The starting design is a 72-residue helical minibinder that rests its second and third helices, and the loop before the second, against an Asp23/Gls24 family protein from Pseudonocardiales. All structures here are computed, and each change is judged by a predicted interface score rather than by experiment.

Target sequence: MTQPDVDRIAAAVLACPLVAGLHGGRFGEAATYLPGRRVAGIRVTATEVFVHVTGRYPATVRQIGDAVQACAGTHTADLPLTVTVEDLDLPTVQPGPTPPSPVKEPSP

Starting design: SLKEQEKLLKEIEKFIEEMKKSRITHSERHMKTLYNIKDTLRRYLPAGFEIEPEQLKEYEDFLRKLVKYYNN

Here is the predicted structure of the unmutated complex.
Amino acid sequence: MTQPDVDRIAAAVLACPLVAGLHGGRFGEAATYLPGRRVAGIRVTATEVFVHVTGRYPATVRQIGDAVQACAGTHTADLPLTVTVEDLDLPTVQPGPTPPSPVKEPSP
Amino acid sequence: SLKEQEKLLKEIEKFIEEMKKSRITHSERHMKTLYNIKDTLRRYLPAGFEIEPEQLKEYEDFLRKLVKYYNN
């Protein structure tokens, strides 16, 4: 095989229990473009496969990277696989450090 | 308390410095939230403004989870 099968890589990554999803990168730059469709989170070069994911909390970044290597590493047509964990499925806190709120001083 | 707010600000600043030195890609969504918390605390502390206790705990919990997530 002269090129990795992007759909097969995507399926393997999404089946990984520590992965919440594929991630298209900060600017959507991490993708493979195919006729009529885009596969986010996978980019293939002549020498390397890049996979970008959203990880599942509470797994750590290292655990997620190792798991994706294990799940998808055999589908890369022997190209090295680089895993980037772009996000995690942990909610942020309230949209709420907005302009200062009044200080509530306790009254005796 | 303002003491707790100051401690949290120092911890956030320390974590941000560590992440800047790291080669690991950071969650943009979470780092943006953390910078917003930092900016809020930096504005509130000199004025003596106290954040609601529930919100302070949410910020502390958020930082703790990020620290765990990025530590091996």
């Amino acid at each position: 095989m002269t090129q990795p099968d992007v759909d097969r890589i995507a399926a393997a990554v999404l089946a990984c229990p520590l992965v919440a999803g594929l991630h298209g990168g900060r600017f959507g730059e991490a993708a493979t473009y195919l006729p009529g469709r885009r596969v986010a989170g996978i980019r293939v070069t002549a020498t390397e496969v890049f996979v970008h994911v959203t990880g599942r909390y509470p797994a750590t970044v290292r655990q997620i990277g190792d798991a994706v290597q294990a799940c998808a590493g055999t589908h890369t047509a022997d190209l090295p696989l680089t895993v980037t964990v772009e996000d995690l499925d942990l909610p942020t806190v309230q949209p709420g450090p907005t302009p200062p709120s009044p200080v509530k001083e306790p009254s005796p | 308390s303002l003491k707790e707010q100051e401690k949290l600000l120092k911890e956030i600043e320390k974590f941000i410095e560590e992440m800047k030195k790291s080669r690991i890609t950071h969650s943009e969504r979470h780092m943006k939230t953390l910078y917003n918390i930092k900016d809020t605390l930096r504005r509130y502390l000199p004025a003596g403004f106290e954040i609601e206790p529930e919100q302070l705990k949410e910020y502390e919990d958020f930082l703790r989870k990020l620290v765990k997530y990025y530590n091996n």

The binder's loop residues Thr25 and Ser27 meet target Thr84 and Asp87. In its second helix, Glu28 and Arg29 form salt bridges with target Arg26 and Asp87, while His30 and Thr33 lie along the target between Leu88 and Val93. Near the binder's C-terminus, Tyr69 and Tyr70 cover target Val61.

The first trial changes glutamate 52 to proline and tyrosine 70 to phenylalanine. Binder Glu52, in a loop, has no lasting contact, while Tyr70 rests on target Val61. The pair is predicted to impair binding severely. The variant cannot be placed reliably, so it is unclear whether the stiffer loop or the missing hydroxyl is responsible.

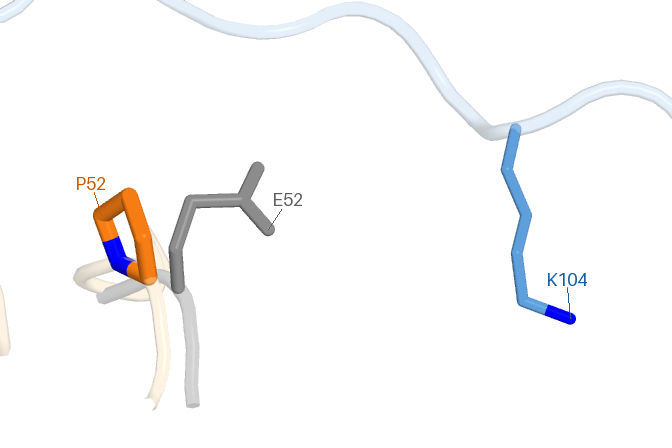
Glutamate 52 to proline near target Lys104, with the old side chain gray, the new one orange and target residues blue. In every panel, a dashed line is a polar contact in that particular model; the text counts only contacts that most of the models share.

The second trial changes threonine 33 to tyrosine in the second helix, where the threonine lies against target Thr92 and Val93. This is predicted to boost binding greatly, and the variant becomes the working design. The tyrosine spans target Val93, Gln94 and Pro95, probably because a broad ring covers this extended stretch better than a short side chain. The binder also shifts: its Arg23 gains a salt bridge to target Glu48 and a hydrogen bond to Thr82, while the earlier contacts of binder Thr25, Ser27 and Glu28 loosen or rearrange.

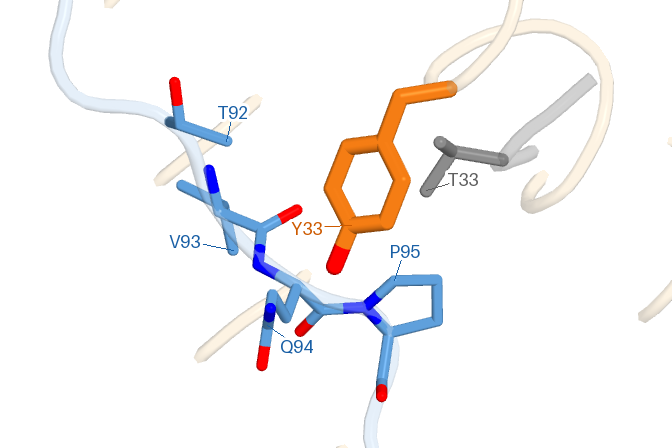
Threonine 33 to tyrosine, with target Thr92, Val93, Gln94 and Pro95.

Next come lysine 20 to arginine in the first helix and phenylalanine 62 to tyrosine in the third. Neither old residue touches the target steadily in the working design. The predicted effect is positive, and both changes are kept. Arg20 stays clear of the target and Tyr62 only grazes target Pro91 and Val93, so the contacts do little to explain the gain.

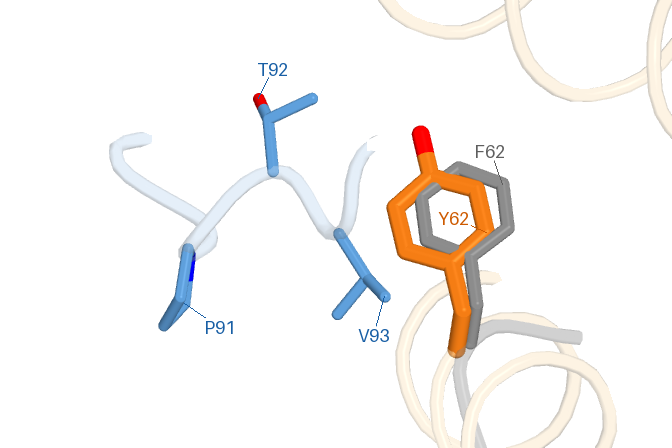
Phenylalanine 62 to tyrosine, with target Pro91, Thr92 and Val93.

The fourth trial pairs glutamate 18 to glutamine with arginine 29 to tyrosine. Binder Glu18 brushes target Arg62, and binder Arg29 hydrogen-bonds to target Thr92 while sitting near the like charge of target Arg26. The variant is far inferior by the score. No dependable arrangement emerges. Removing a negative charge near Arg62 may be costly, but the changes are not separated here.

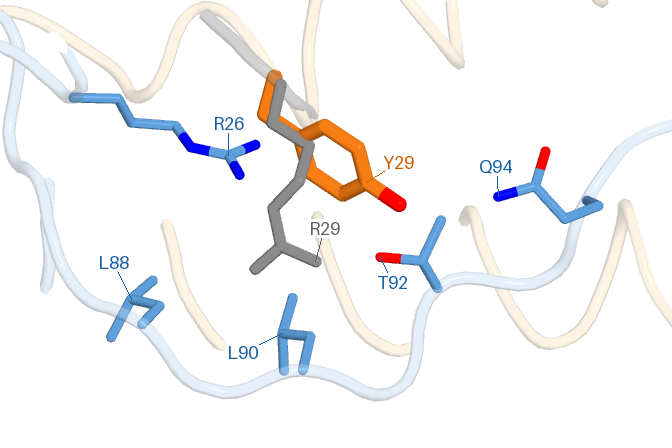
Arginine 29 to tyrosine, overlaid on the earlier pose, with target Arg26, Leu88, Leu90, Thr92 and Gln94.

Another trial combines histidine 26 to alanine with arginine 29 to lysine. The binder's histidine, in the loop, lightly touches target Val61, Thr84, Val85 and Leu88, and the arginine bonds to Thr92. Together the changes are predicted to diminish binding. Ala26 reaches only Thr84 and Val85, and Lys29 gives up the hydrogen bond to lie against Pro95. Either loss may outweigh the contacts gained elsewhere, such as a bond from binder Ser27 to target Asp87.

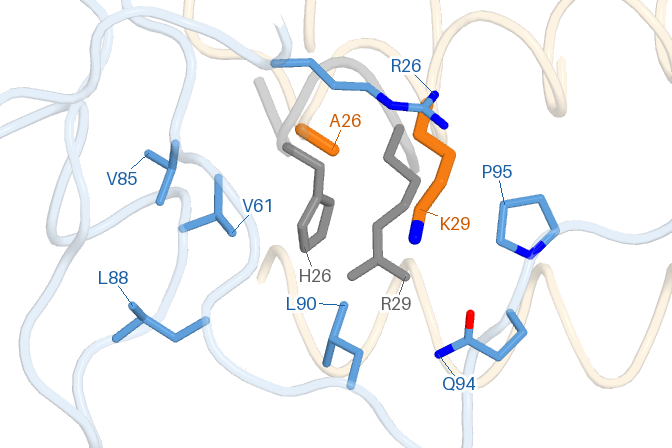
Arginine 29 to lysine and histidine 26 to alanine, with target Arg26, Val61, Val85, Leu88, Leu90, Gln94 and Pro95.

The sixth trial changes arginine 23 to lysine and histidine 26 to methionine. Beside the lightly engaged histidine, binder Arg23 does a great deal: it pairs with target Glu48, lies along Pro80, Leu81 and Thr82, and hydrogen-bonds to Thr82 and the Val83 backbone. The predicted effect is strongly negative, and the binder's position becomes uncertain. Lysine keeps the charge but lacks the flat guanidinium group that can bond to several partners, a plausible cause, although the methionine may contribute.

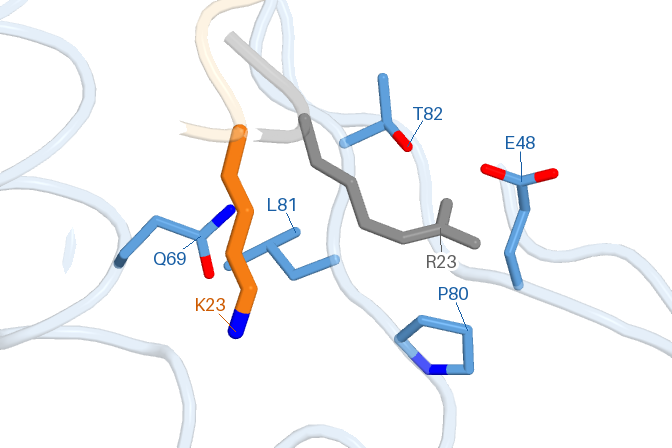
Arginine 23 to lysine, overlaid on the earlier pose, with target Glu48, Gln69, Pro80, Leu81 and Thr82.

The seventh changes asparagine 36 to methionine, at a second-helix position that just reaches target Pro95. This is predicted to be highly deleterious. The methionine finds no steady partner, but losing so faint a contact hardly accounts for the size of the drop.

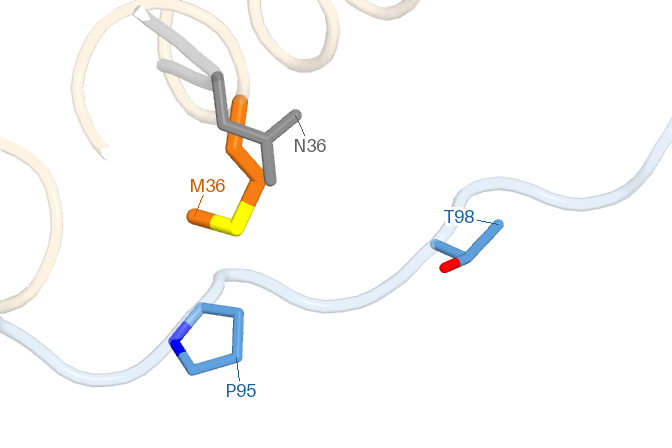
Asparagine 36 to methionine, with target Pro95 and Thr98.

Isoleucine 24 to valine follows. This binder loop residue nestles against a target helix at Val61, Arg62, Gly65 and Asp66. The change is predicted to impair binding sharply. Valine, one carbon shorter, retains only Val61. Glycine leaves a hollow on a helix surface, and isoleucine probably has the reach to fill it.

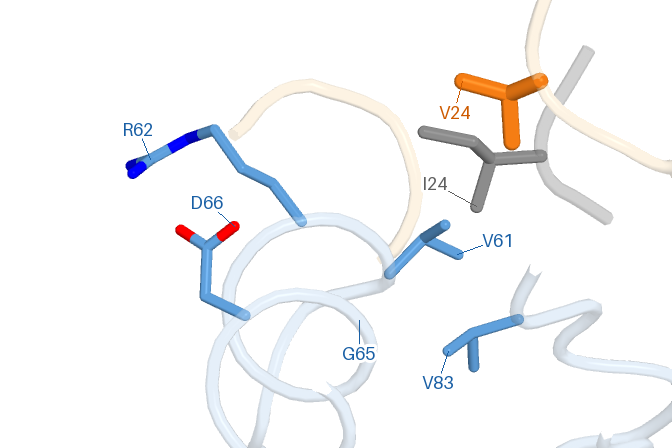
Isoleucine 24 to valine, with target Val61, Arg62, Gly65, Asp66 and Val83.

The ninth trial changes tyrosine 70 to asparagine. The binder's ring covers target Val61 and Arg62, and the residue makes backbone hydrogen bonds to Thr60 and Arg62. By the score, the variant is much inferior. Asn70 keeps the bond to Arg62 but loses the rest, and new contacts around target Pro100 to Pro102 do not compensate. A small polar side chain apparently cannot replace the ring's cover.

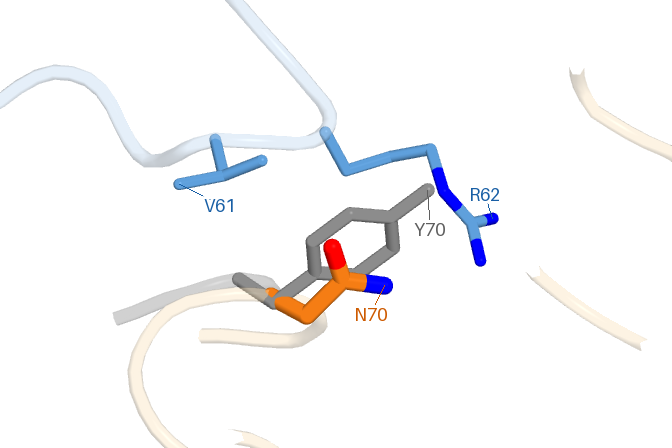
Tyrosine 70 to asparagine, with target Val61 and Arg62.

Arginine 29 to tyrosine returns, now with alanine 47 to serine. The arginine bonds to target Thr92, and the alanine, also in the second helix, touches target Pro102. The pair is predicted to be neutral and is not adopted. Tyr29 lies against target Arg26, perhaps trading a hydrogen bond for relief from charge repulsion, while Ser47 loses contact. Since tyrosine is tolerated here, suspicion for the fourth trial falls more on the loss of binder Glu18.

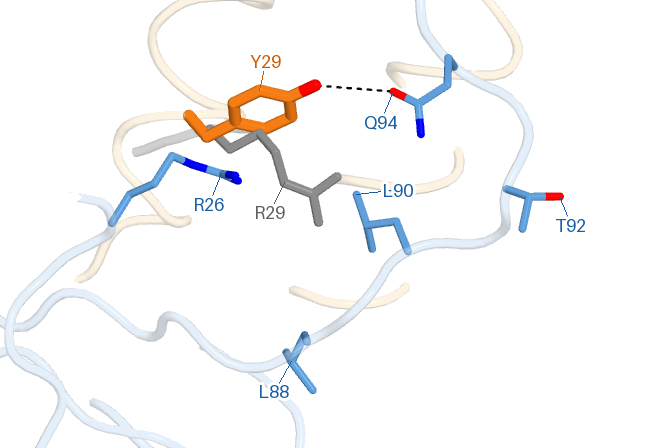
Arginine 29 to tyrosine, with target Arg26, Leu88, Leu90, Thr92 and Gln94.

The eleventh trial changes threonine 25 to valine and glutamate 28 to aspartate. Binder Thr25 pairs its backbone with target Val83 and Val85, like an added strand, and hydrogen-bonds to Thr84; binder Glu28 sits near the like-charged target Glu29. The changes are predicted to diminish binding greatly. Val25 keeps the backbone pairing but has no hydroxyl for Thr84, and Asp28 skims target Val61, Val85, Glu86 and Leu88. The binder moves and its Ser27 loses a backbone bond to Val85, so either change may have unsettled the pairing.

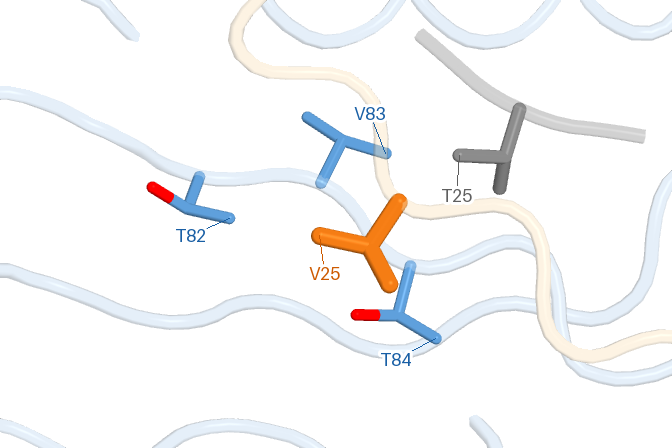
Threonine 25 to valine, with the old binder overlaid on the new pose, beside target Thr82, Val83 and Thr84.

The twelfth changes arginine 23 to threonine and serine 27 to arginine. Binder Arg23 holds target Glu48 and Thr82, while Ser27 bonds to the Val85 backbone and touches Glu86. The predicted effect is strongly negative, with no trustworthy placement. Threonine cannot make the salt bridge, and a bulky residue at 27 may crowd the strand; either could suffice.

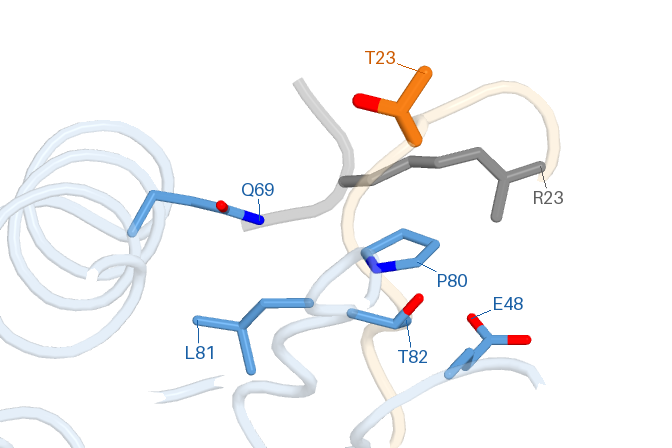
Arginine 23 to threonine, with target Glu48, Gln69, Pro80, Leu81 and Thr82.

Threonine 25 to tryptophan is then tried with tyrosine 33 to isoleucine. The threonine bonds along target Val83 to Val85, and the tyrosine rests on Pro95. This combination is predicted to be severely deleterious, and the complex is left ill-defined. Tryptophan may be too large for the strand pairing, and isoleucine removes the ring that helped earlier, but their shares are unknown.

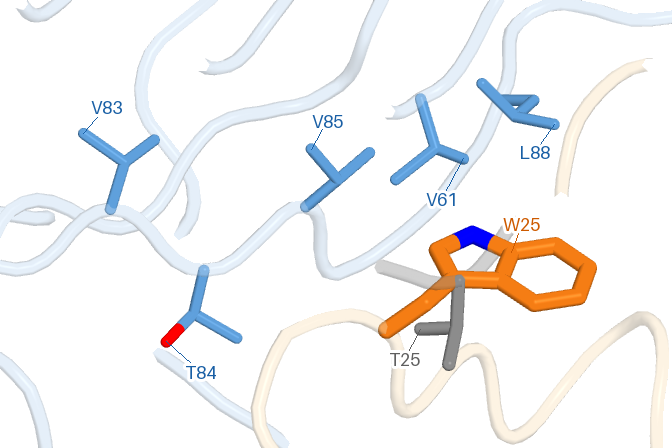
Threonine 25 to tryptophan, with target Val61, Val83, Thr84, Val85 and Leu88.

The fourteenth trial changes phenylalanine 49 to tyrosine and tyrosine 69 to isoleucine. Binder Phe49, in a loop, grazes target Pro102; Tyr69 bonds to the Val61 backbone and leans on Leu88 and Leu90. The pair is predicted to improve binding, and both changes enter the working design. The pose shifts, with Ile69 keeping the backbone bond and now meeting target Pro97, while Tyr49 has no steady contact. The smaller residue at 69 may let the target's proline-rich tail settle differently, though neither change is tested alone.

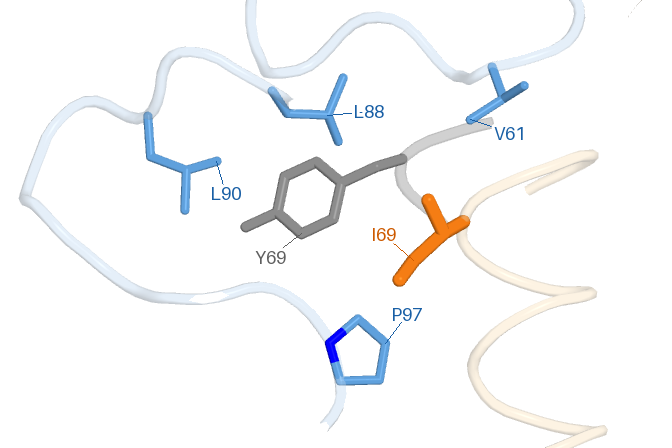
Tyrosine 69 to isoleucine, with target Val61, Leu88, Leu90 and Pro97.

Serine 22 to lysine comes next, with tyrosine 44 to tryptophan. The binder's serine lightly touches target Arg62 and Gln69, and its tyrosine brushes Val103, Glu105 and Pro106. The variant is far inferior by the score and has no reliable docked position. A positive charge near Arg62 or extra bulk beside the tail could be the cause.

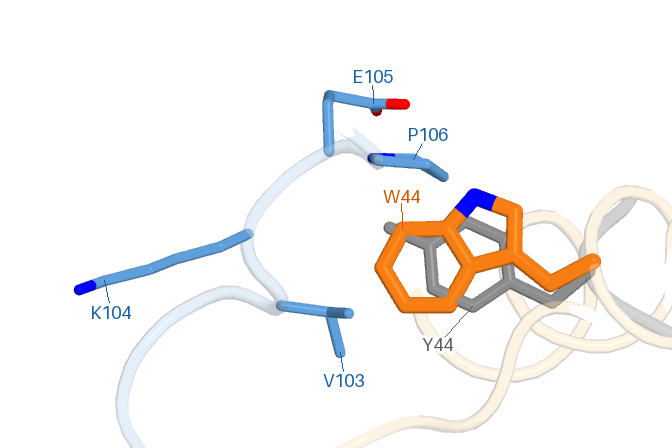
Tyrosine 44 to tryptophan, overlaid on the earlier pose, with target Val103, Lys104, Glu105 and Pro106.

The sixteenth trial changes arginine 29 to lysine alone, where the arginine now just reaches target Pro97. This is predicted to impair binding. The binder shifts, Lys29 grazes Pro95, and binder Ile37, Tyr49 and Tyr62 gain contacts along the tail. These contacts offer no clear explanation, but the result suggests that lysine also contributed to the decline in the fifth trial.

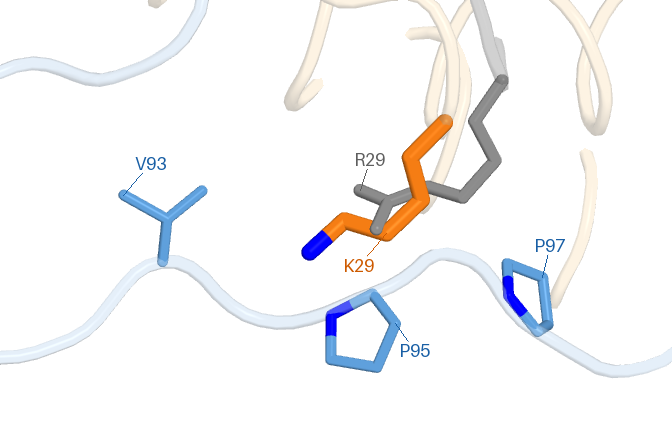
Arginine 29 to lysine, with target Val93, Pro95 and Pro97.

The best design is therefore that of the fourteenth trial, carrying Arg20, Tyr33, Tyr49, Tyr62 and Ile69. It is far superior to the start by the score, and its interface is predicted with confidence.

Final design: SLKEQEKLLKEIEKFIEEMRKSRITHSERHMKYLYNIKDTLRRYLPAGYEIEPEQLKEYEDYLRKLVKIYNN

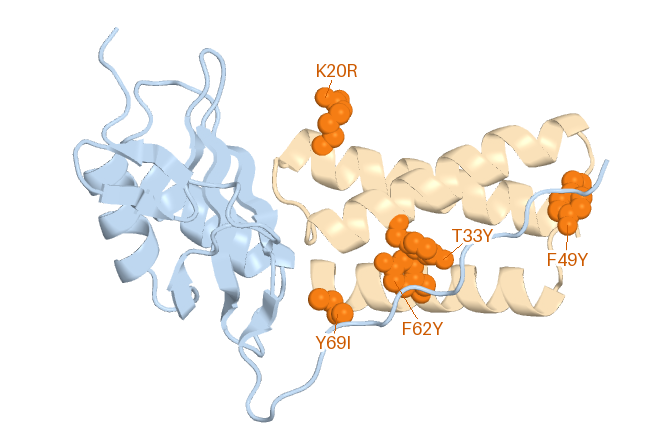
The final complex, with the target pale blue, the binder pale orange and side chains that differ from the start as orange spheres.

The predictions favor a binder whose loop runs along the target strand from Val83 to Val85. That loop is best served by arginine at 23 for target Glu48 and Thr82, isoleucine at 24 for the helix surface around Gly65, and small hydroxyl-bearing residues at 25 and 27, although only position 24 is tested alone. On the target helix, Arg62 forms a salt bridge with binder Glu18, binder Tyr70 covers Val61 and Arg62, and binder positions 69 and 70 supply backbone bonds.

Along the target's proline-rich tail, the predictions favor aromatic rings: binder Tyr33, Tyr59 and Tyr62 gather around Pro100, with His30 and Ile69 against Pro97 and Arg43 paired with Glu105. They disfavor shrinking the side chains at 24 or 70, lysine at 29 and methionine at 36. Less certainly, since the changes came in pairs, they argue against replacing Arg23, crowding the loop, or making the binder more positive near target Arg62.